Reshaping a nanobody against a DUF2442 protein

The target was a DUF2442 domain-containing protein from Campylobacterales, possibly just one domain of the full protein.

Target sequence: MNTLKSRELIQSVGFGNDKMYIEFNNNRVLTVPYSYTKKLANASLNDLKDYRLIANGMGIHFEKIDEDISIDGIIRDFGNETKRINISVSTSFLDLADQYAKEHNMSHSALLQKATMEYINLGRAKALK

The binder was a 125-residue nanobody, numbered here sequentially along its chain rather than by an antibody scheme.

Starting sequence: QVQLQESGGGLVQAGGSLRLSCAASGRTSSLNYMGWFRQAPGKEREFVATIQRDDGSTYYTDSVKGRFTISRDNAKNTVYLQMNSLKPDDTAVYYCAASNIYFRGNRNENLYNYWGQGTQVTVSS

Folding the sequences together gives this model.
Amino acid sequence: MNTLKSRELIQSVGFGNDKMYIEFNNNRVLTVPYSYTKKLANASLNDLKDYRLIANGMGIHFEKIDEDISIDGIIRDFGNETKRINISVSTSFLDLADQYAKEHNMSHSALLQKATMEYINLGRAKALK
Amino acid sequence: QVQLQESGGGLVQAGGSLRLSCAASGRTSSLNYMGWFRQAPGKEREFVATIQRDDGSTYYTDSVKGRFTISRDNAKNTVYLQMNSLKPDDTAVYYCAASNIYFRGNRNENLYNYWGQGTQVTVSS
């Protein structure tokens, strides 16, 4: 069976509910919260409406806030694809993580992804000061 | 929370006209688009027309341009679809849909958050 020949490309961007809605050329939609970058978090809707697609949908340029967002970053950070990995953690970390996940009715994988994404986003915002 | 209620469907002969209405209730002030989709038997649901709240811009699928007109009455939170020169191919269940998301021309059903129950339109030859 042949692999898919076309890549997902951004065809439009929507705005509402404190997030962007990234529409791909196959009509799939991913959401990106405005907290993804400091510039997005501080932008008005009027600043964002005048976006341009770059490289035939490989990225988004927001001229009024001088911000570029790549399709690869969006898919990496908000896509639904999964890959199994092996990691080693201390037993005390695992005990705390398991207790928190149980109390909040979430899987260990969901907790790890959510916490890691929040830490990365805070680091990006801090570096841009 | 938004509720949508369609009305005005029915049986009509080819070449005839029909007007659909969709009344919105609830938190209607947040809506950016209201529009219509349709689904014929055995086919995927398709975009028909939409109207943007902030500037009144209208968007249509190619097969209905010049025959269908979408309009709004913001005081009644209602949109209308005037369907003229109807063809048997227009036979479908017509769904009202609404979105609180801003887009430039919104044809993608995945970007509509609120849906009506549908109203049947049947065009006889």
């Amino acid at each position: 069976m042949n692999t898919l020949k076309s890549r997902e490309l951004i065809q439009s961007v929507g705005f509402g509910n404190d997030k962007m809605y990234i529409e791909f050329n196959n009509n799939r939609v991913l959401t990106v919260p405005y907290s993804y970058t400091k510039k997005l978090a501080n932008a008005s809707l009027n600043d964002l409406k005048d976006y341009r697609l770059i490289a035939n949908g490989m990225g988004i340029h927001f001229e009024k806030i001088d911000e570029d967002i790549s399709i690869d970053g969006i898919i990496r950070d908000f896509g639904n694809e999964t890959k199994r990995i092996n990691i080693s953690v201390s037993t005390s970390f695992l005990d705390l993580a398991d207790q928190y996940a149980k109390e909040h009715n979430m899987s260990h994988s969901a907790l790890l992804q959510k916490a890691t994404m929040e830490y990365i986003n805070l680091g990006r915002a801090k570096a841009l000061k | 929370q938004v509720q949508l209620q369609e009305s005005g469907g029915g049986l009509v002969q080819a070449g005839g006209s029909l007007r659909l209405s969709c009344a919105a209730s609830g938190r209607t002030s947040s809506l950016n688009y209201m529009g219509w989709f349709r689904q014929a038997p055995g086919k995927e649901r398709e975009f028909v027309a939409t109207i943007q709240r902030d500037d009144g811009s209208t968007y249509y699928t190619d097969s209905v341009k010049g025959r269908f007109t979408i309009s709004r009455d913001n005081a009644k939170n209602t949109v209308y679809l005037q369907m003229n020169s109807l063809k048997p191919d227009d036979t479908a269940v017509y769904y009202c849909a609404a979105s609180n998301i801003y887009f430039r021309g919104n044809r993608n059903e995945n970007l509509y958050n609120y849906w009506g129950q549908g109203t049947q339109v049947t065009v006889s030859s």

The site on the target comprised the strand residues Ser12 to Gly16, Tyr21, Glu23, Asn27, Val29 and Tyr51, plus Asn17 in a loop and Leu45 and Lys49 in a helix. The nanobody met it with CDR3. All structures and binding effects below were computed, and none was measured. Each mutant was built from, and compared with, the best design up to that point, called the working design.

After F103Q and N108P, the predicted affinity was far lower. In the binder's CDR3, Phe103 had rested against the target's Val13 and Gly14, while Asn108 had hydrogen-bonded to Glu23 and the Asn27 backbone. The mutant could not be placed reliably. Glutamine offers less nonpolar surface and proline cannot donate hydrogen bonds, so either could have been responsible.

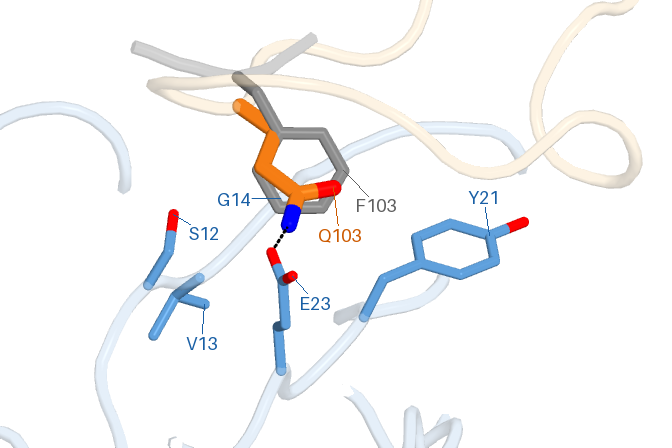
F103Q near the target's Val13, Gly14 and Tyr21, with the old side chain gray, the new one orange and target residues blue. Each close-up shows one of several predicted models, with close polar atoms joined by dashes; some don't hold up in repeat predictions, and the text doesn't count them.

In terms of predicted binding, Y33A, Y102W and E109A were an improvement, and this mutant became the working design. The binder's Trp102 kept tyrosine's backbone hydrogen bonding with the target's Phe15 and its packing against Lys49, and added packing against Phe15. The larger ring plausibly covered more surface, although Asn108 lost its packing against the target's Asn27. Positions 33 (CDR1) and 109 (CDR3) made no lasting contact before or after, but indirect contributions remained possible.

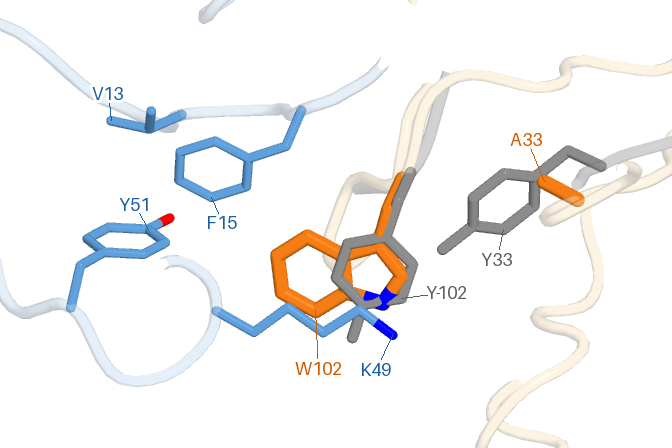
Y102W and Y33A, with the target's Phe15, Lys49 and Tyr51.

Going by the prediction, I101L, R104W and N108S left the binder holding the target far less tightly. Ile101 in CDR3 had sat against the target's Gly14 and Tyr21. In the working design, Arg104 only grazed the target's Lys49 and Tyr51, and Asn108 was similarly light on Glu23, Asn27 and Val29. No dependable pose emerged to show which change mattered.

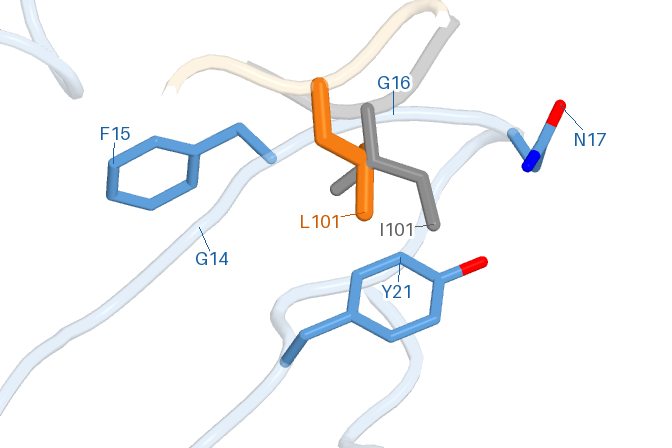
I101L laid onto the earlier pose, near the target's Gly14 and Tyr21.

After N100Y, F103N and L111Y, the binder was expected to show a large loss in affinity, and its position became uncertain. Asn100 had hydrogen-bonded to the target's Asn17, Phe103 had covered Ser12, Val13, Gly14 and Tyr21, and Leu111 had leaned on Val29. The tyrosines may have crowded these CDR3 positions, while the small, polar Asn103 was probably a poor substitute for a ring.

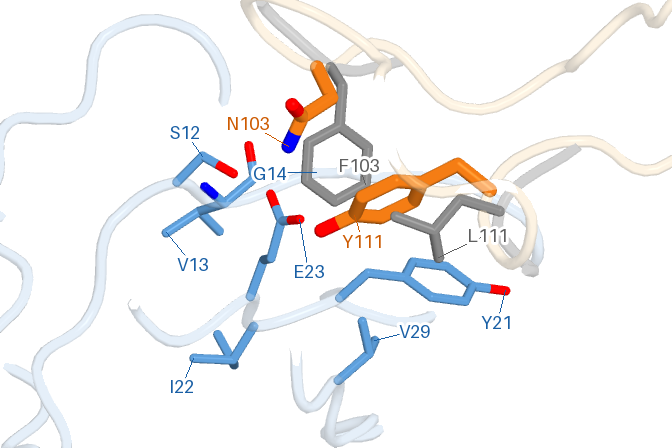
F103N and L111Y laid onto the earlier pose, near the target's Gly14, Tyr21 and Val29.

With I101E, F103M and R104L, the computed affinity was much lower, and there was no trustworthy pose. Glutamate brought a charge to where Ile101 had met the target's Gly14 and Tyr21, which is usually costly if buried. Its effect could not be separated from removing the binder's Phe103 ring and Arg104 charge.

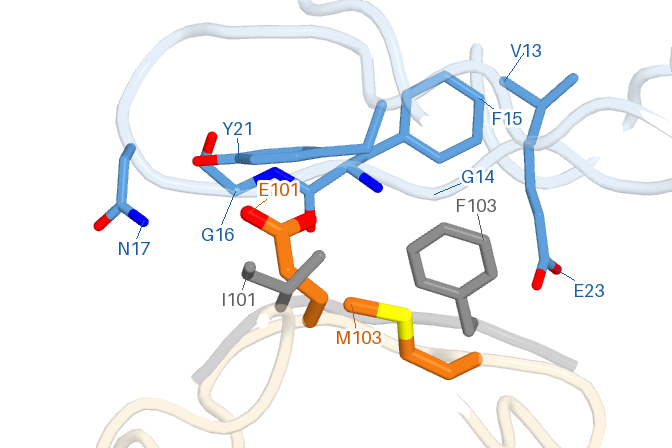
I101E and F103M laid onto the earlier pose, near the target's Val13, Gly14 and Tyr21.

For modelled binding, I101Q and W102E were a big step backward. The binder's Ile101 and Trp102 had supplied nonpolar surface to the target's Gly14, Tyr21, Phe15 and Lys49. Glutamate could in principle pair with that lysine, but no convincing complex formed, suggesting that polar groups could not make up for the lost packing.

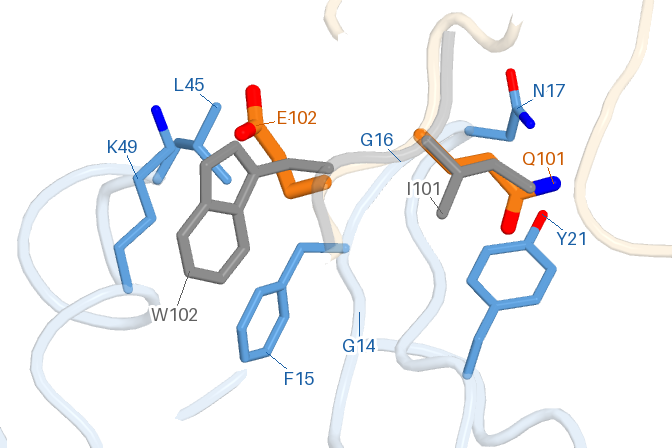
W102E and I101Q laid onto the earlier pose, near the target's Phe15, Tyr21 and Lys49.

I101Y and F103Y were predicted to leave the binder attached far more weakly, with no settled placement. Both original side chains had lain over the target's Gly14 and Tyr21. A ring at 101 may have been too bulky, or a hydroxyl at 103 may have lacked a partner.

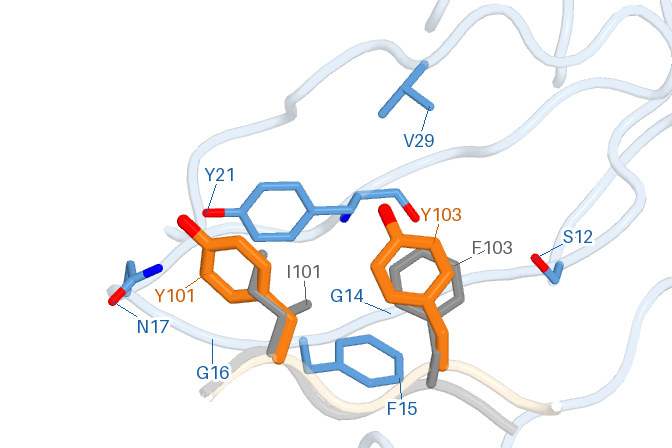
F103Y and I101Y laid onto the earlier pose, near the target's Gly14 and Tyr21.

After R53W and D54S in CDR2, the binder showed a predicted loss in affinity. Neither residue at 53 engaged the target consistently, and Ser54 brushed the target's Lys49 just as aspartate had. Elsewhere, Asn108 gained packing against the target's Glu23, but Asn100 lost its hydrogen bond to Asn17. That loss, or removing a negative charge near the lysine, could explain the decline.

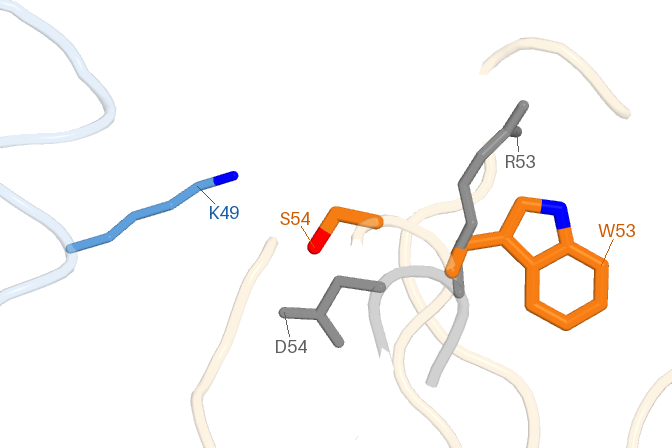
D54S and R53W, with the target's Lys49.

With N100I and L111I, the modelled affinity was lower. The binder's Ile100 could not reproduce the hydrogen bond to the target's Asn17 and merely skimmed it and Gly16. Ile111 made only slight contact with the target's Val29, and the binder shifted. Isoleucine branches closer to the backbone than leucine, which may have shortened its useful reach.

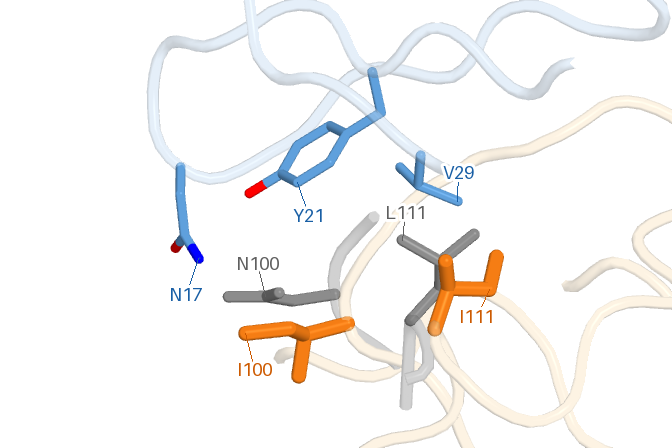
N100I and L111I, with the target's Asn17, Tyr21 and Val29.

In predicted binding, I101S and W102L were a major setback, and no credible pose remained. Both mutations shrank side chains that had covered the target, Ile101 at Gly14 and Tyr21 and Trp102 at Phe15 and Lys49. Leucine kept the hydrophobic character, but the pair probably left too much surface unfilled.

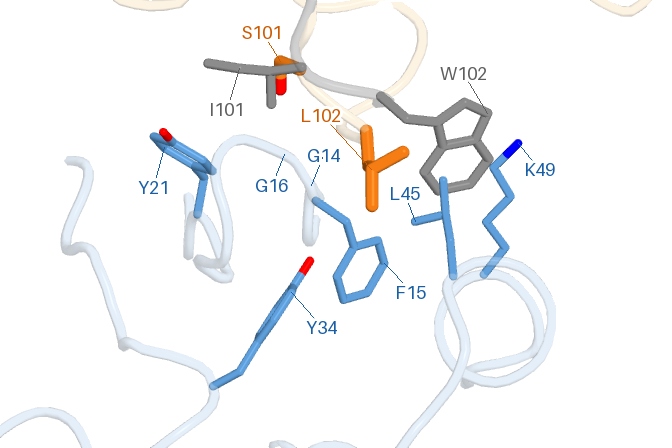
W102L and I101S laid onto the earlier pose, near the target's Phe15, Tyr21 and Lys49.

W102F and R104M left the binder gripping much less tightly in the prediction. The binder's Phe102 retained the backbone pairing with the target's Phe15 and the contact with Lys49, but lacked the packing against Phe15, as tyrosine had. Met104 lost arginine's light contact with the target's Lys49 and Tyr51. The result fitted a preference for tryptophan at 102, although losing the arginine may have mattered too.

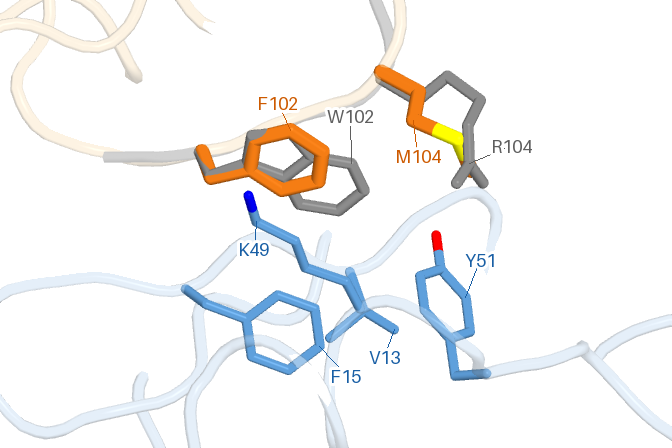
W102F and R104M, with the target's Phe15, Lys49 and Tyr51.

After N108G and L111E, the binder was predicted to suffer a steep loss in affinity. Neither new residue held contact with the target's Glu23, Asn27 or Val29. The binder moved, and Phe103 came off the target's Ser12 and Tyr21. Trp102 reached the target's Leu45, Arg104 hydrogen-bonded to the Tyr51 backbone and Arg107 to Ser12, but these gains apparently did not compensate.

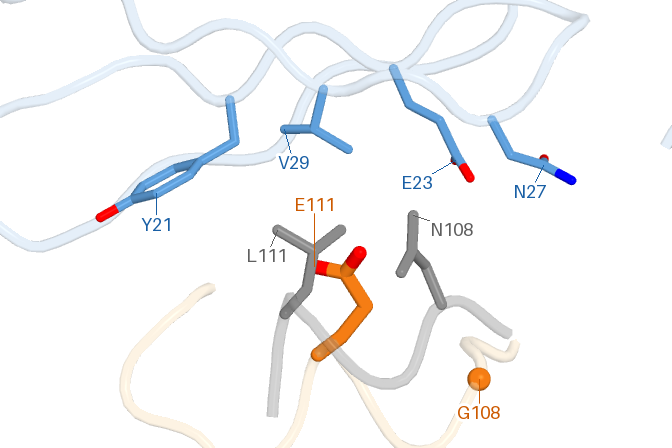
L111E and N108G, with the target's Glu23, Asn27 and Val29.

With D54T and N108M, the expected affinity was far lower. The binder's Thr54 stayed in faint contact with the target's Lys49, while Met108 settled against Glu23 and Asn27 more closely than asparagine had. In the shifted pose, Arg104 hydrogen-bonded to the target's Tyr51 backbone, but Phe103 left Ser12, Val13 and Gly14. Better local packing seemed to come at the expense of the strand contacts.

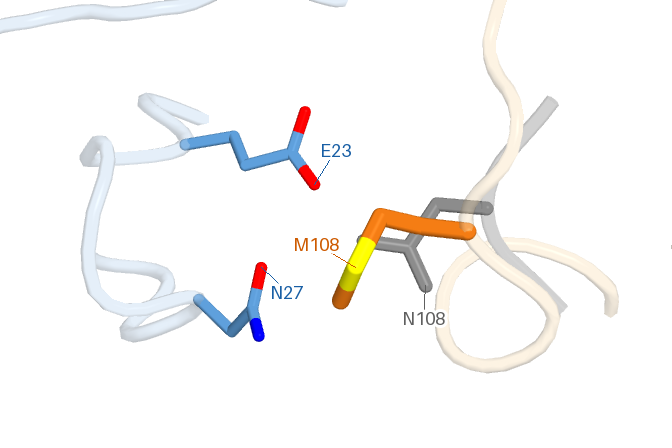
N108M near the target's Glu23 and Asn27, with the old binder laid onto the new pose.

In terms of computed binding, N32E and N100T were a step forward, and both joined the working design. Glu32 in CDR1 came just within reach of the target's Lys49, where asparagine had made no regular contact. Thr100 traded the hydrogen bond to the target's Asn17 for light contact with Phe15, Gly16 and Asn17. Attraction to the lysine may have helped, but these contacts did not clearly explain the gain.

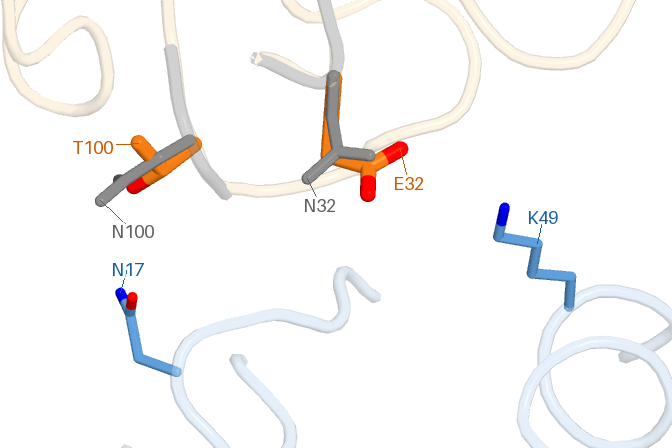
N100T and N32E near the target's Asn17 and Lys49, with the old binder laid onto the new pose.

F103M and Y112F were predicted to leave the binder holding about as tightly as before, so neither was adopted at this point. The binder's Met103 kept phenylalanine's contacts with the target's Ser12, Val13, Gly14 and Glu23, but lost Tyr21. Asn108 gained a hydrogen bond to the target's Asn27 backbone, and position 112 in CDR3 stayed out of steady contact. An aromatic ring appeared to be dispensable at 103.

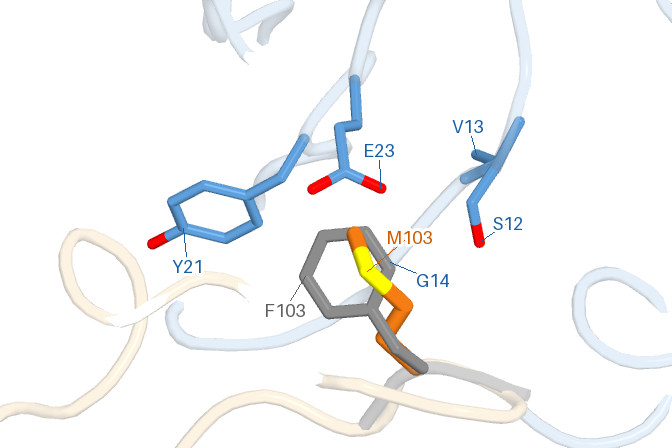
F103M, with the target's Ser12, Val13, Gly14, Tyr21 and Glu23.

After F103M and N110A, the binder showed a predicted gain in affinity, and this became the working design. The pose shifted, with Met103 lying along the target's Ser12, Val13 and Gly14 but leaving Tyr21 and Glu23. Asn108 again hydrogen-bonded to the target's Asn27 backbone. Position 110 in CDR3 had no persistent contact either way. Since the previous mutant also had methionine, the difference lay in Ala110 or in keeping Tyr112, perhaps through loop shape.

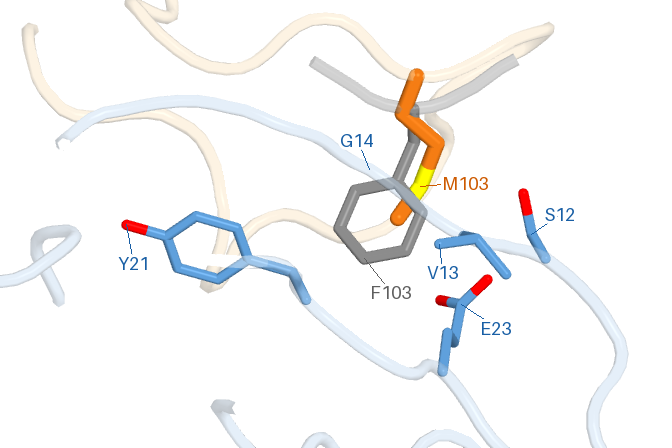
F103M, shown with the target's Ser12 to Gly14, Tyr21 and Glu23.

With I101L and N113M, the predicted affinity was lower. The binder's Leu101 still met the target's Tyr21 but lay against Gly16 instead of Gly14, while neither residue at 113 in CDR3 engaged the target. The binder shifted, breaking hydrogen bonds that the working design made from Thr100 to the target's Asn17 and from Asn108 to the Asn27 backbone. Leucine's different branching may have displaced the loop.

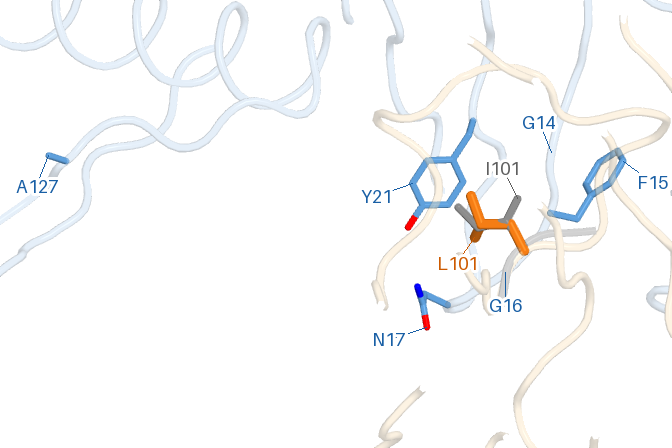
I101L, with the target's Gly14, Gly16, Asn17 and Tyr21.

For modelled binding, I101V, R107V and N108S were a long step backward. The binder's Val101 preserved the contacts with the target's Gly14 and Tyr21, and position 107 had no stable contact before or after. Ser108 only grazed the target's Glu23, losing asparagine's hydrogen bonds to it and the Asn27 backbone. The pose moved and Leu111 left the target's Val29. Serine's shorter reach was a plausible cause, though it was not tested alone.

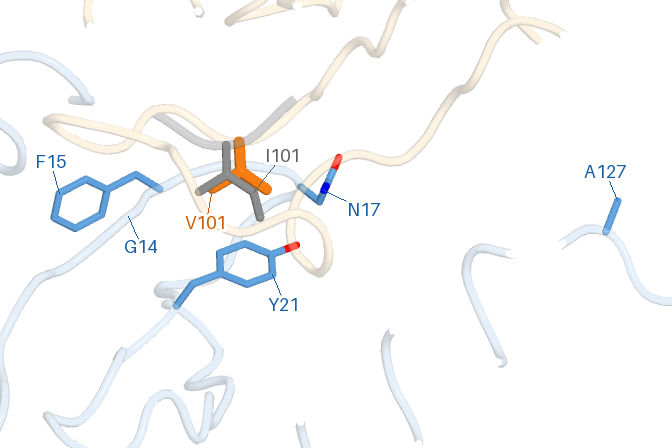
I101V, with the target's Gly14, Phe15 and Tyr21.

The best design overall carried N32E, Y33A, N100T, Y102W, F103M, E109A and N110A. It was predicted to bind far better than the starting nanobody, with a confidently modelled interface.

Final sequence: QVQLQESGGGLVQAGGSLRLSCAASGRTSSLEAMGWFRQAPGKEREFVATIQRDDGSTYYTDSVKGRFTISRDNAKNTVYLQMNSLKPDDTAVYYCAASTIWMRGNRNAALYNYWGQGTQVTVSS

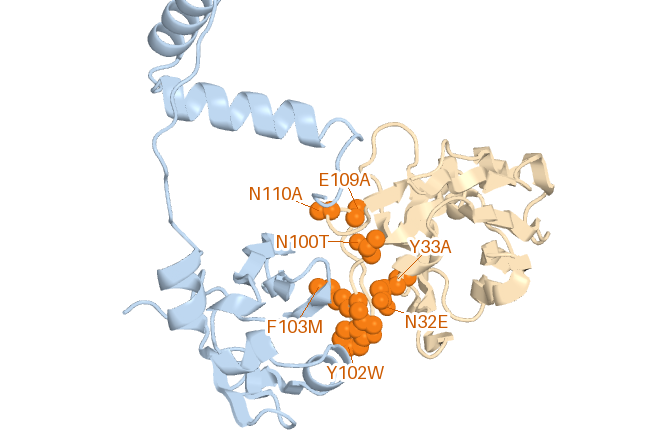
The final complex, with the target pale blue, the binder pale orange and side chains that differ from the start as orange spheres.

The predictions favored a nonpolar CDR3 stretch along the target's strand, with isoleucine at 101 against Gly14 and Tyr21, tryptophan at 102 against Phe15 and Lys49, and methionine or phenylalanine at 103 over Ser12 to Gly14. The backbone of 102 paired with Phe15, and leucine at 111 covered Tyr21 and Val29. Around this core they favored well-placed polar groups. The binder's Thr100 hydrogen-bonded to the target's Asn17, Asn108 to Glu23 and the Asn27 backbone, and Arg104 to the Lys49 backbone, while Asp54 formed a salt bridge with Lys49.

The predictions disfavored polar or charged replacements in the core, smaller side chains at 102 and added bulk at 101. Every mutant that replaced the binder's Asp54, Ile101, Arg104, Asn108 or Leu111 fared worse, even with conservative swaps. Because mutations always came in groups, these were preferences inferred from combinations, but together they favored a snug nonpolar fit that kept the surrounding hydrogen bonds within reach.